The target is a bacterial HicB family antitoxin from a type II toxin-antitoxin system.

Target sequence: MEYKGFVAQIDYDADVDSFCGCVVNMSSPVTFYGKTTAELRQEFARSVDIWFEVCRERGIEPEKPYSGRLTVRMTPEIHRMIAAAAAVSGKSLNTWAVDALKDSATHV

Starting antibody Fv, numbered sequentially along each chain: VH: QVQLVQSGAEVKKPGSSVKVSCKASGYTFTYYKMHWVRQAPGQGLEWIGVIIPSTDWTAYNQKFKGRATITADKSTSTAYMELSSLRSEDTAVYYCAREGPSGGGVVLDSAVWGQGTLVTVSS VL: QIQLTQSPSSLSASVGDRVTITCSASSSVGWLYWYQQKPGKAPKAWIYKASNLESGVPSRFSGSGSGTDYTLTISSLQPEDFATYYCQQHYRYPYTFGGGTKVEIK

Computed backbone of the complex, before any changes:
């Protein structure tokens, strides 16, 4: 489910007998509930729109909807190096790269 | 200033009902969820349910088995919680609490709590 | 539903002590929240999104954690910090609270 670039995952919540939506491309989980797909879409859009309005009221820059996808261009040599490093670590190339990028981002 | 002002303490008999009010001010009432939470004497906090005032959508902790009814009056910016078929174990302080924006999770504001309403259920 | 287990349930400490309180969730939560409650008063929002101090909260308080394991730390305990601290998850209904940690004067 998508609205203004944000993507939500929908799950059934038996504890309240309703569907829960969770926005997956935000730094914090945004959740919304509904009993039908129509209600869920309405609550999703409403939740995002109210969030933008509250940001505007507060003078806060709203978070951009990042997809979680990134394309990186590199030399064939660097590609071989990271592929070898991932293999030695027992990780897929993607998992190894994500771990490396996360470590680098947290150690500015 | 964001404020939540609740109705006064009540003493009720078993089997009766209670309706607690929560008047909100200082913010856009329809942009935020309103929760109800209770605390029995000497005990921890227990979630009762939530309302989205703009749509009247509600969800409840199943523990209350349809005994709890949460409503909102947008014209007065007031939320209500009614608990029926009262028992002695329903003796507690009942709080209303505003969550962040209706979207949940992205909390731009702190949660705000009402002062609490003591409901005593005794014969 | 997501259960929150706080530890310890109570502790005694002296002014100036470093205090650490833990909260463990039965499944991953997006965020954890902390409240301070003094006797006869409503809970006050204290830490939001695991690590962000509410306005007016002294810098001696800090929060950390993600997923299932979270902590609240007081670096140098002060007399006004003697209270009960609750964790809460806002990830799934029903919202749940930890059992509380009572911090008392030694």
């Amino acid at each position: 489910m998508e609205y203004k670039g944000f993507v939500a995952q929908i799950d059934y919540d038996a504890d309240v007998d309703s569907f829960c939506g969770c926005v997956v491309n935000m730094s914090s989980p945004v959740t919304f509930y509904g009993k039908t797909t129509a209600e869920l879409r309405q609550e999703f859009a409403r939740s995002v729109d109210i969030w933008f309005e509250v940001c505007r009221e507060r003078g806060i820059e709203p978070e951009k909807p990042y997809s979680g996808r990134l394309t990186v261009r590199m030399t064939p040599e660097i590609h071989r190096m990271i592929a070898a490093a991932a293999a030695v670590s027992g990780k897929s190339l993607n998992t190894w790269a994500v771990d490396a990028l996360k470590d680098s981002a947290t150690h500015v | 200033q964001v404020q939540l002002v609740q109705s006064g303490a009540e003493v009720k008999k078993p089997g009766s009902s209670v309706k607690v009010s929560c008047k909100a001010s200082g913010y856009t009432f329809t942009y935020y969820k309103m929760h109800w939470v209770r605390q029995a004497p000497g005990q921890g906090l227990e979630w009762i349910g939530v309302i989205i005032p703009s749509t009247d959508w509600t969800a409840y902790n199943q523990k209350f088995k349809g005994r709890a009814t949460i409503t909102a009056d947008k014209s007065t910016s007031t939320a209500y919680m009614e608990l029926s078929s009262l028992r002695s174990e329903d003796t507690a302080v009942y709080y209303c609490a505003r969550e962040g924006p209706s979207g949940g999770g992205v909390v731009l504001d702190s949660a705000v709590w009402g002062q609490g309403t003591l409901v005593t259920v005794s014969s | 539903q997501i259960q929150l287990t706080q530890s310890p349930s109570s502790l005694s400490a002296s002014v100036g002590d470093r205090v650490t309180i833990t909260c463990s969730a039965s499944s991953s939560v997006g965020w954890l929240y902390w409240y301070q409650q003094k006797p006869g008063k409503a809970p006050k929002a204290w830490i939001y999104k695991a690590s962000n101090l509410e306005s007016g909260v002294p810098s001696r308080f800090s929060g950390s954690g993600s997923g299932t394991d979270y902590t609240l730390t007081i670096s140098s305990l002060q007399p006004e910090d003697f209270a009960t601290y609750y964790c809460q998850q806002h990830y799934r209904y029903p919202y749940t609270f930890g059992g509380g940690t009572k911090v008392e004067i030694k």

Nothing here is measured in the lab: both the structures and the effects on binding are computed predictions.

## Mutant 1: VH 31, VL 93

The edits are VH Tyr31 to Phe and VL Tyr93 to Lys. In the starting design, our first template, VH Tyr31 rests against target Ile50 and Glu53, and VL Tyr93 against target Tyr33.

Predicted binding shows a loss, so the template stays. The mutant has no reliable pose, leaving no contacts to explain why.

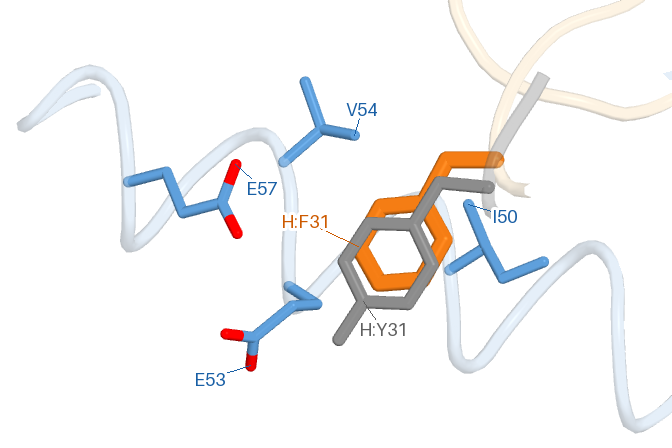
VH Tyr31 (gray) to Phe (orange), with target Ile50, Glu53 and Val54 in blue. Dashes in these pictures mark polar contacts in a single prediction; the text goes by what most predictions agree on, which may be fewer bonds.

## Mutant 2: VH 31 and 55, VL 92

This mutant combines VH Tyr31 to Arg, VH Thr55 to Met and VL Arg92 to His. The tyrosine lies on the target's helix, the threonine grazes target Glu43 and Arg46, and VL Arg92 salt-bridges target Asp11 and touches Cys20.

The computed effect on binding is unfavorable. Losing the salt bridge may contribute, but the pose is too uncertain to tell.

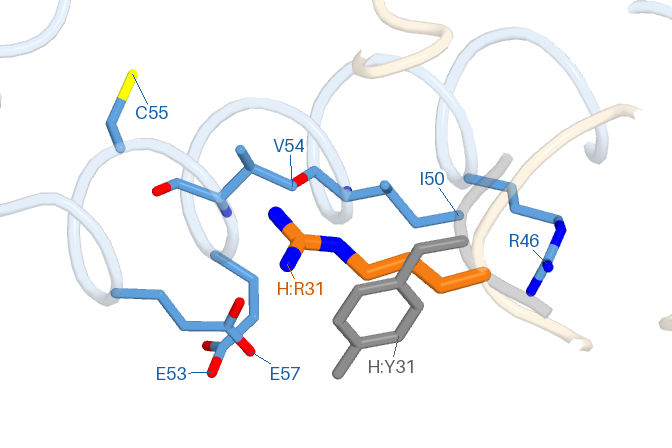
VH Tyr31 to Arg, laid onto the template's pose, near target Ile50 and Glu53.

## Mutant 3: VH 101 and 108

Both edits fall in CDR-H3: VH Pro101 to Leu and VH Leu108 to Pro. Both old residues touch target Val54, and the leucine also reaches Cys55.

The modelled grip is tighter, and this becomes the template. VH Leu101 keeps target Val54, while VH Pro108 meets target Ile60. The pose shifts, giving up backbone hydrogen bonds to target Pro29 and Thr31. Moving a rigid proline may reseat the loop.

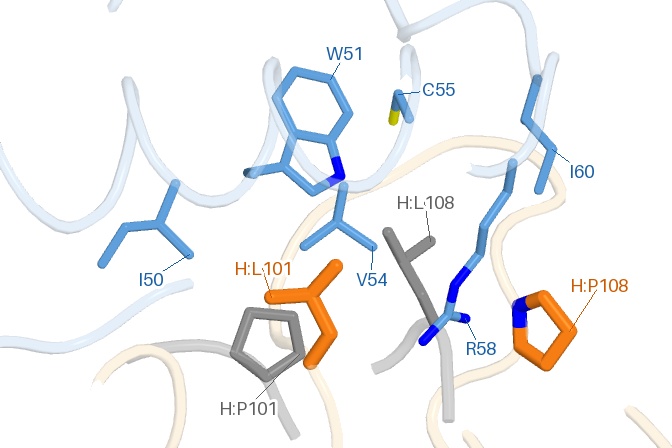
VH Pro101 to Leu and Leu108 to Pro, with target Val54, Cys55 and Ile60.

## Mutant 4: VH 31 and 107

Next come VH Tyr31 to Asp and VH Val107 to Gly. The tyrosine covers target Ile50, Glu53 and Val54; the valine brushes target Trp51, Cys55 and Ile60.

The prediction is a large loss of binding, with no dependable pose. Aspartate could repel target Glu53, and glycine could slacken the loop.

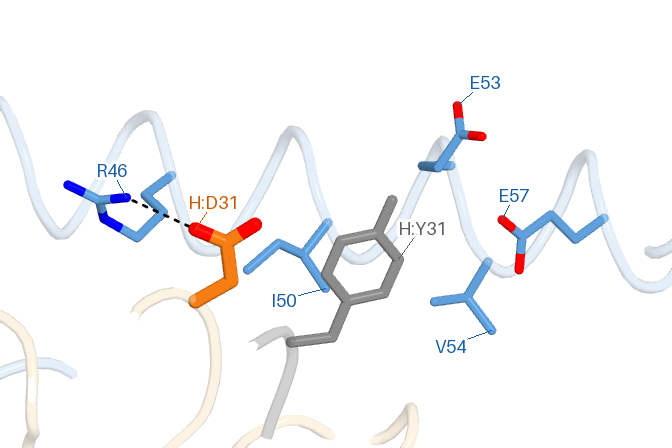
VH Tyr31 to Asp, beside target Ile50, Glu53 and Glu57.

## Mutant 5: VH 57, VL 93

VH Trp57 to Phe and VL Tyr93 to Thr replace rings that both lean on target Tyr33.

The predicted effect is favorable, and both edits enter the template. VH Phe57 touches target Val16 as well as Tyr33. VL Thr93 hydrogen-bonds to target Asp13, and VL Tyr95 to target Tyr33. The smaller side chains may let their neighbors settle differently.

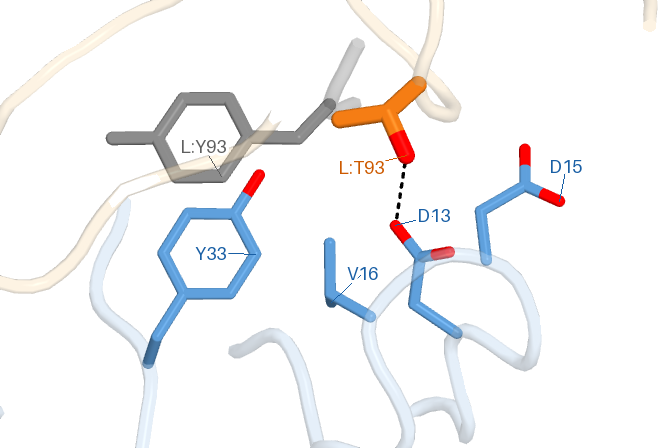
VL Tyr93 to Thr, with target Asp13, Val16 and Tyr33.

## Mutant 6: VH 106, VL 93

Here VH Val106 to Pro accompanies VL Thr93 to Tyr. The valine skims target Ile60, and the threonine bonds to target Asp13.

The computed grip is looser. VH Pro106 sits against target Ile60 and VL Tyr93 regains target Tyr33, but hydrogen bonds to target Asp13, Met26 and Ser27 disappear. In this template, those losses may outweigh the added packing.

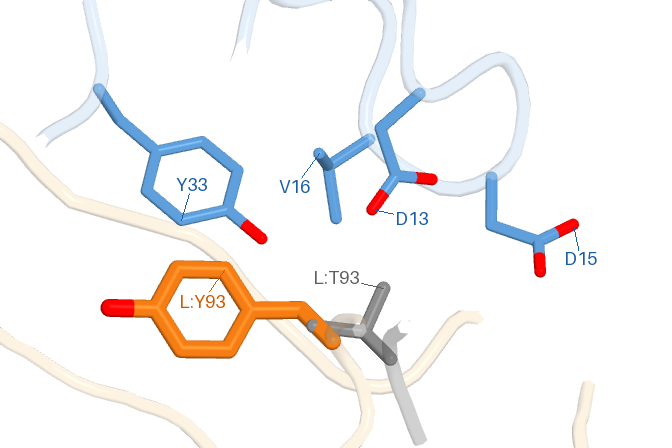
VL Thr93 to Tyr, with target Asp13, Val16 and Tyr33.

## Mutant 7: VH 55 and 101, VL 49

The edits are VH Thr55 to Arg, VH Leu101 to Ile and VL Lys49 to Ser. The threonine grazes target Glu43, the leucine's backbone bonds to target Ser28, and the lysine contacts target Met26 and Pro29.

Predicted binding falls far below the template's. Yet VH Arg55 salt-bridges target Glu39 and Glu43, VH Ile101 meets target Trp51, and VL Ser49 bonds to target Ser27's backbone. VL Trp31 leaves target Val30 and Thr31, which may cost more than the salt bridges repay.

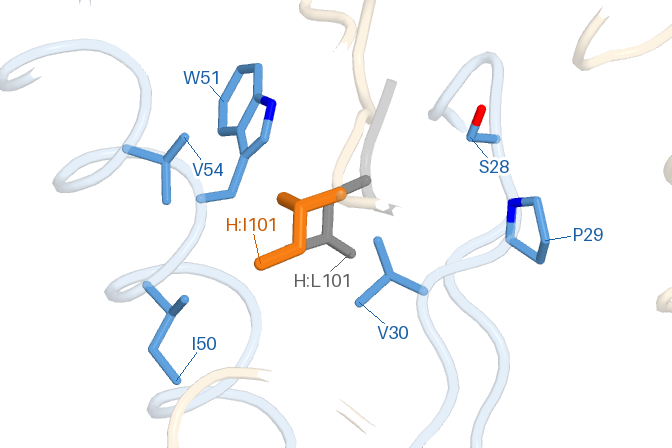
VH Leu101 to Ile, among target Ser28, Trp51 and Val54.

## Mutant 8: VH 105, VL 92 and 95

This mutant carries VH Gly105 to Arg, VL Arg92 to Pro and VL Tyr95 to Phe. The glycine has no lasting contact, VL Arg92 now only brushes target Asp11 and Tyr12, and VL Tyr95 bonds to target Tyr33.

The modelled effect is unfavorable. The new side chains make glancing contact at most. Phenylalanine lacks the hydroxyl for the bond to target Tyr33, plausibly part of the cost.

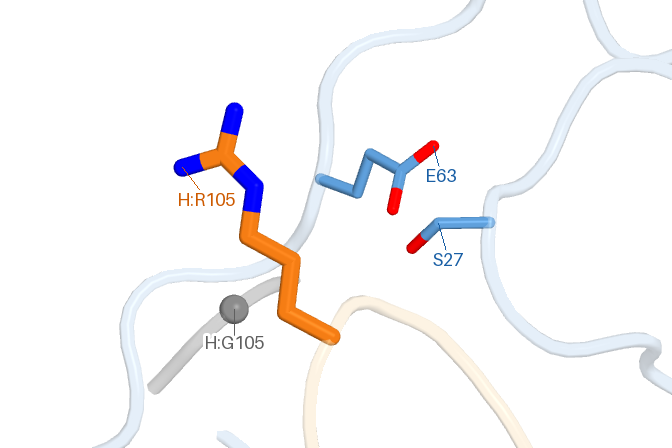
VH Gly105 to Arg, near target Ser27 and Glu63.

## Mutant 9: VH 31 and 33, VL 31

VH Tyr31 to Asn comes with VH Lys33 to Leu and VL Trp31 to Tyr. VH Tyr31 touches target Ile50 and Glu53, the lysine hydrogen-bonds to target Thr31, and the tryptophan spans target Cys22 and Pro29 through Thr31.

The expected grip is far looser. No trustworthy pose emerges, perhaps because helix and strand contacts are disturbed together.

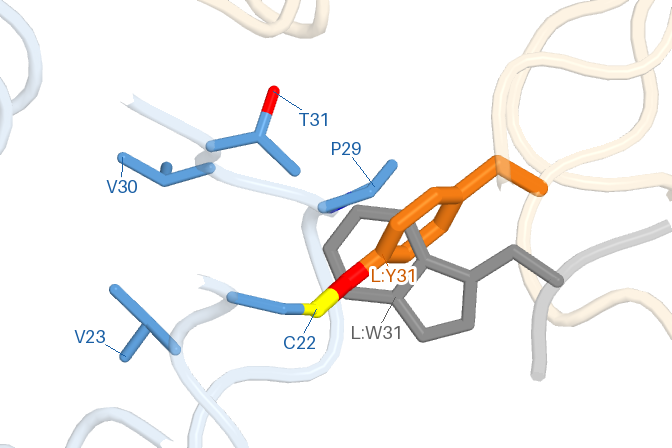
VL Trp31 to Tyr, with target Cys22, Pro29, Val30 and Thr31.

## Mutant 10: VH 33, VL 93

The pair here is VH Lys33 to Tyr and VL Thr93 to Tyr. The old residues hydrogen-bond to target Thr31 and Asp13, respectively.

Predicted binding shows a gain, making this the template. In a shifted pose, VH Tyr33 bonds to target Glu43 and the backbone of target Tyr33, while VL Tyr93 lies against target Val16 and Tyr33. The same VL edit appears in mutant 6, so its value may depend on its partner, or the VH edit may carry it.

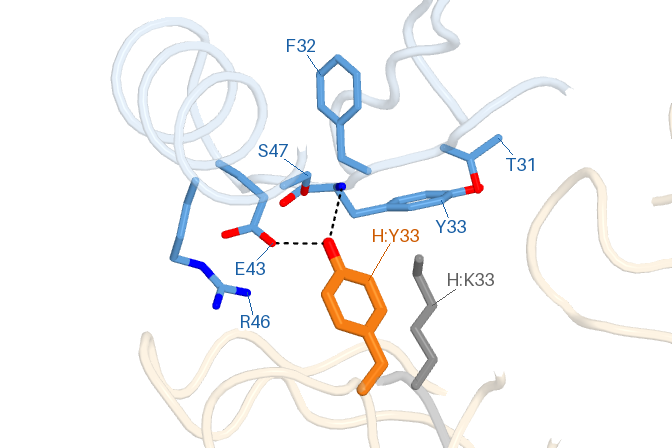
VH Lys33 to Tyr, with target Thr31, Tyr33 and Glu43.

## Mutant 11: VH 33 and 108

Now come VH Tyr33 to Arg and VH Pro108 to Leu. The tyrosine links target Tyr33 and Glu43; the proline contacts target Val54 and Arg58.

The computed effect is unfavorable. VH Leu108 keeps the proline's contacts and adds target Cys55, but VH Arg33 bonds only to target Thr31's backbone. Losing target Glu43, despite arginine's complementary charge, is a likely factor.

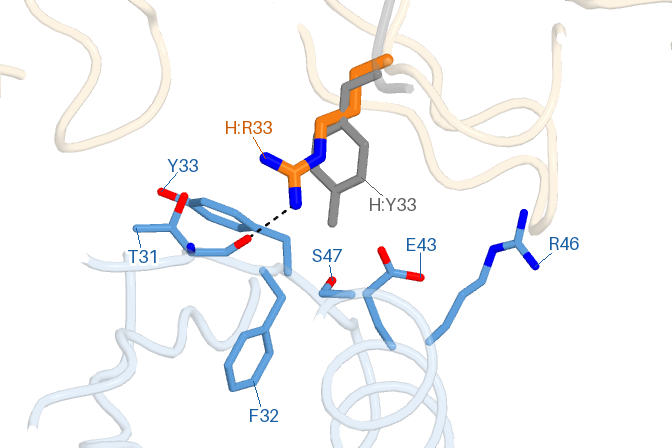
VH Tyr33 to Arg, with target Thr31, Tyr33 and Glu43.

## Mutant 12: VH 31, VL 91

The edits are VH Tyr31 to Val and VL Tyr91 to His. The first tyrosine covers target Ile50, Glu53 and Val54; the second just reaches target Thr31.

The modelled grip is much looser. VL His91 stays peripheral. VH Val31 keeps target Ile50 and makes a backbone bond to target Arg46, but seems too short to cover the helix as the ring does.

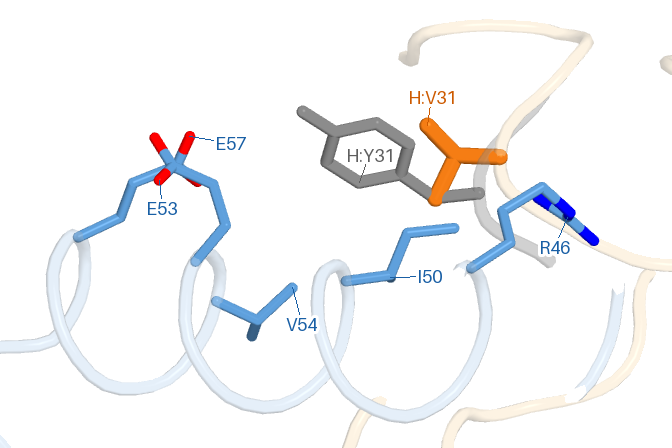
VH Tyr31 to Val, beside target Arg46, Ile50 and Glu53.

## Mutant 13: VH 104 and 109, VL 91

This mutant combines VH Gly104 to Lys, VH Asp109 to Trp and VL Tyr91 to Asn. The aspartate salt-bridges target Arg58, while the other two touch the target lightly.

Predicted binding suffers a large loss. VH Lys104 only grazes the surface and VL Asn91 has no stable contact. VH Trp109 rests on target Arg58 but cannot pair with its charge, a probable penalty.

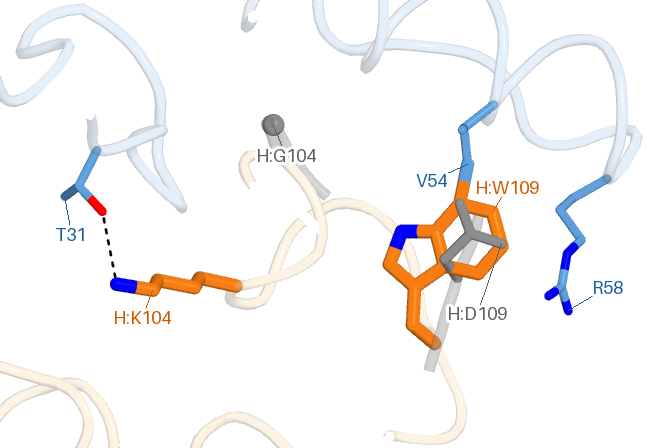
VH Gly104 to Lys and Asp109 to Trp near target Thr31 and Arg58, with the template laid onto the new pose.

## Mutant 14: VH 109, VL 91

VH Asp109 to Pro and VL Tyr91 to Gly revisit the salt bridge to target Arg58 and the light contact with target Thr31.

The predicted effect is strongly unfavorable. VH Pro109 touches target Arg58 without a salt bridge, VH Pro108 loses its bond to that arginine, and VL Gly91 skims target Cys20 and Tyr33. The missing charge may matter, though both mutants lacking it also lose VL Tyr91.

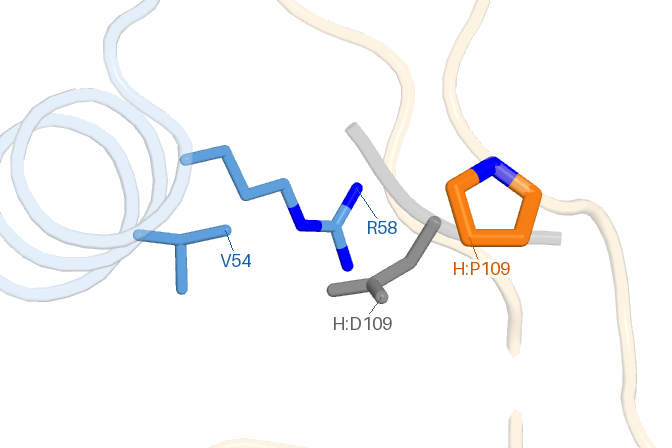
VH Asp109 to Pro, with target Val54 and Arg58.

## Mutant 15: VH 101, 102 and 106

The edits are VH Leu101 to Pro, VH Ser102 to Phe and VH Val106 to Pro. The leucine touches target Val54, the valine touches target Ile60, and the serine brushes target Val30 and Trp51.

The computed grip is tighter, and all three are kept. VH Phe102 nestles among target Val23, Val30, Phe44, Ser47, Val48 and Trp51, and both prolines meet target Trp51. Filling this greasy pocket from a stiffer loop probably helps, though no edit is tested alone.

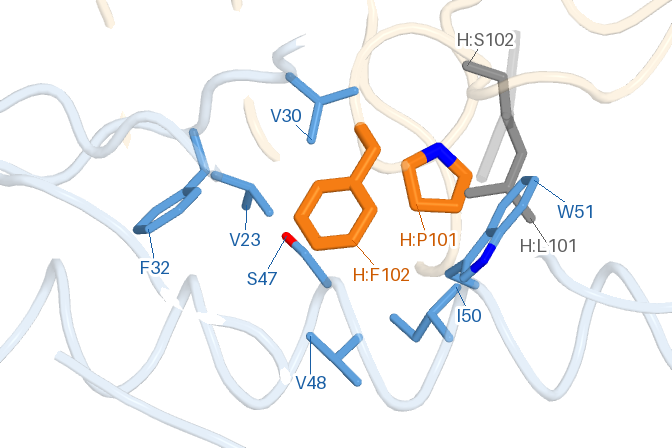
VH Ser102 to Phe and Leu101 to Pro near target Val30, Val48 and Trp51, with the previous template laid onto the new pose.

## What the target wants

Mutant 15 is the best overall, predicted to bind far better than the start, with a confidently modelled interface.

Final sequence: VH: QVQLVQSGAEVKKPGSSVKVSCKASGYTFTYYYMHWVRQAPGQGLEWIGVIIPSTDFTAYNQKFKGRATITADKSTSTAYMELSSLRSEDTAVYYCAREGPFGGGPVPDSAVWGQGTLVTVSS VL: QIQLTQSPSSLSASVGDRVTITCSASSSVGWLYWYQQKPGKAPKAWIYKASNLESGVPSRFSGSGSGTDYTLTISSLQPEDFATYYCQQHYRYPYTFGGGTKVEIK

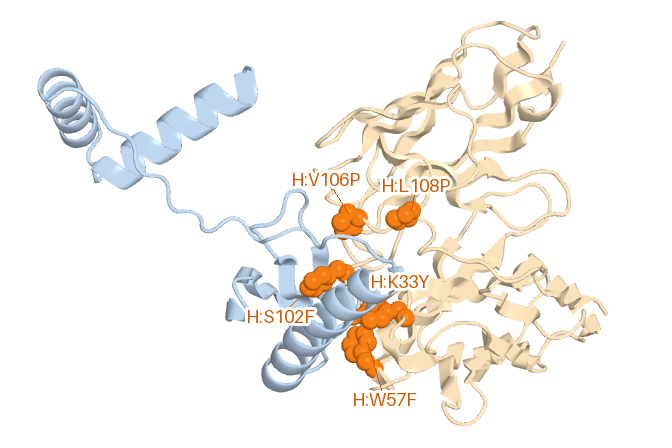
The final complex, with the target pale blue, the binder pale orange and side chains that differ from the start as orange spheres.

The predictions favor an aromatic ring at VH 102, between the target's strands and helix, in a loop with prolines at VH 101, 106 and 108. Along the helix, they favor VH Tyr31 over target Ile50 and Glu53, VH Tyr33 bonding to target Glu43, and an acidic VH Asp109 opposite target Arg58. The strands suit more rings: VH Phe57 and VL Tyr93 around target Tyr33, and VL Trp31 and Tyr91 along target Pro29 through Thr31.

Because the edits come in groups, the cautions are inferences. The predictions disfavor mutants that replace VH Tyr31, VH Asp109, VL Tyr91 or VL Arg92, and every mutant that introduces an arginine or lysine, even when new salt bridges form.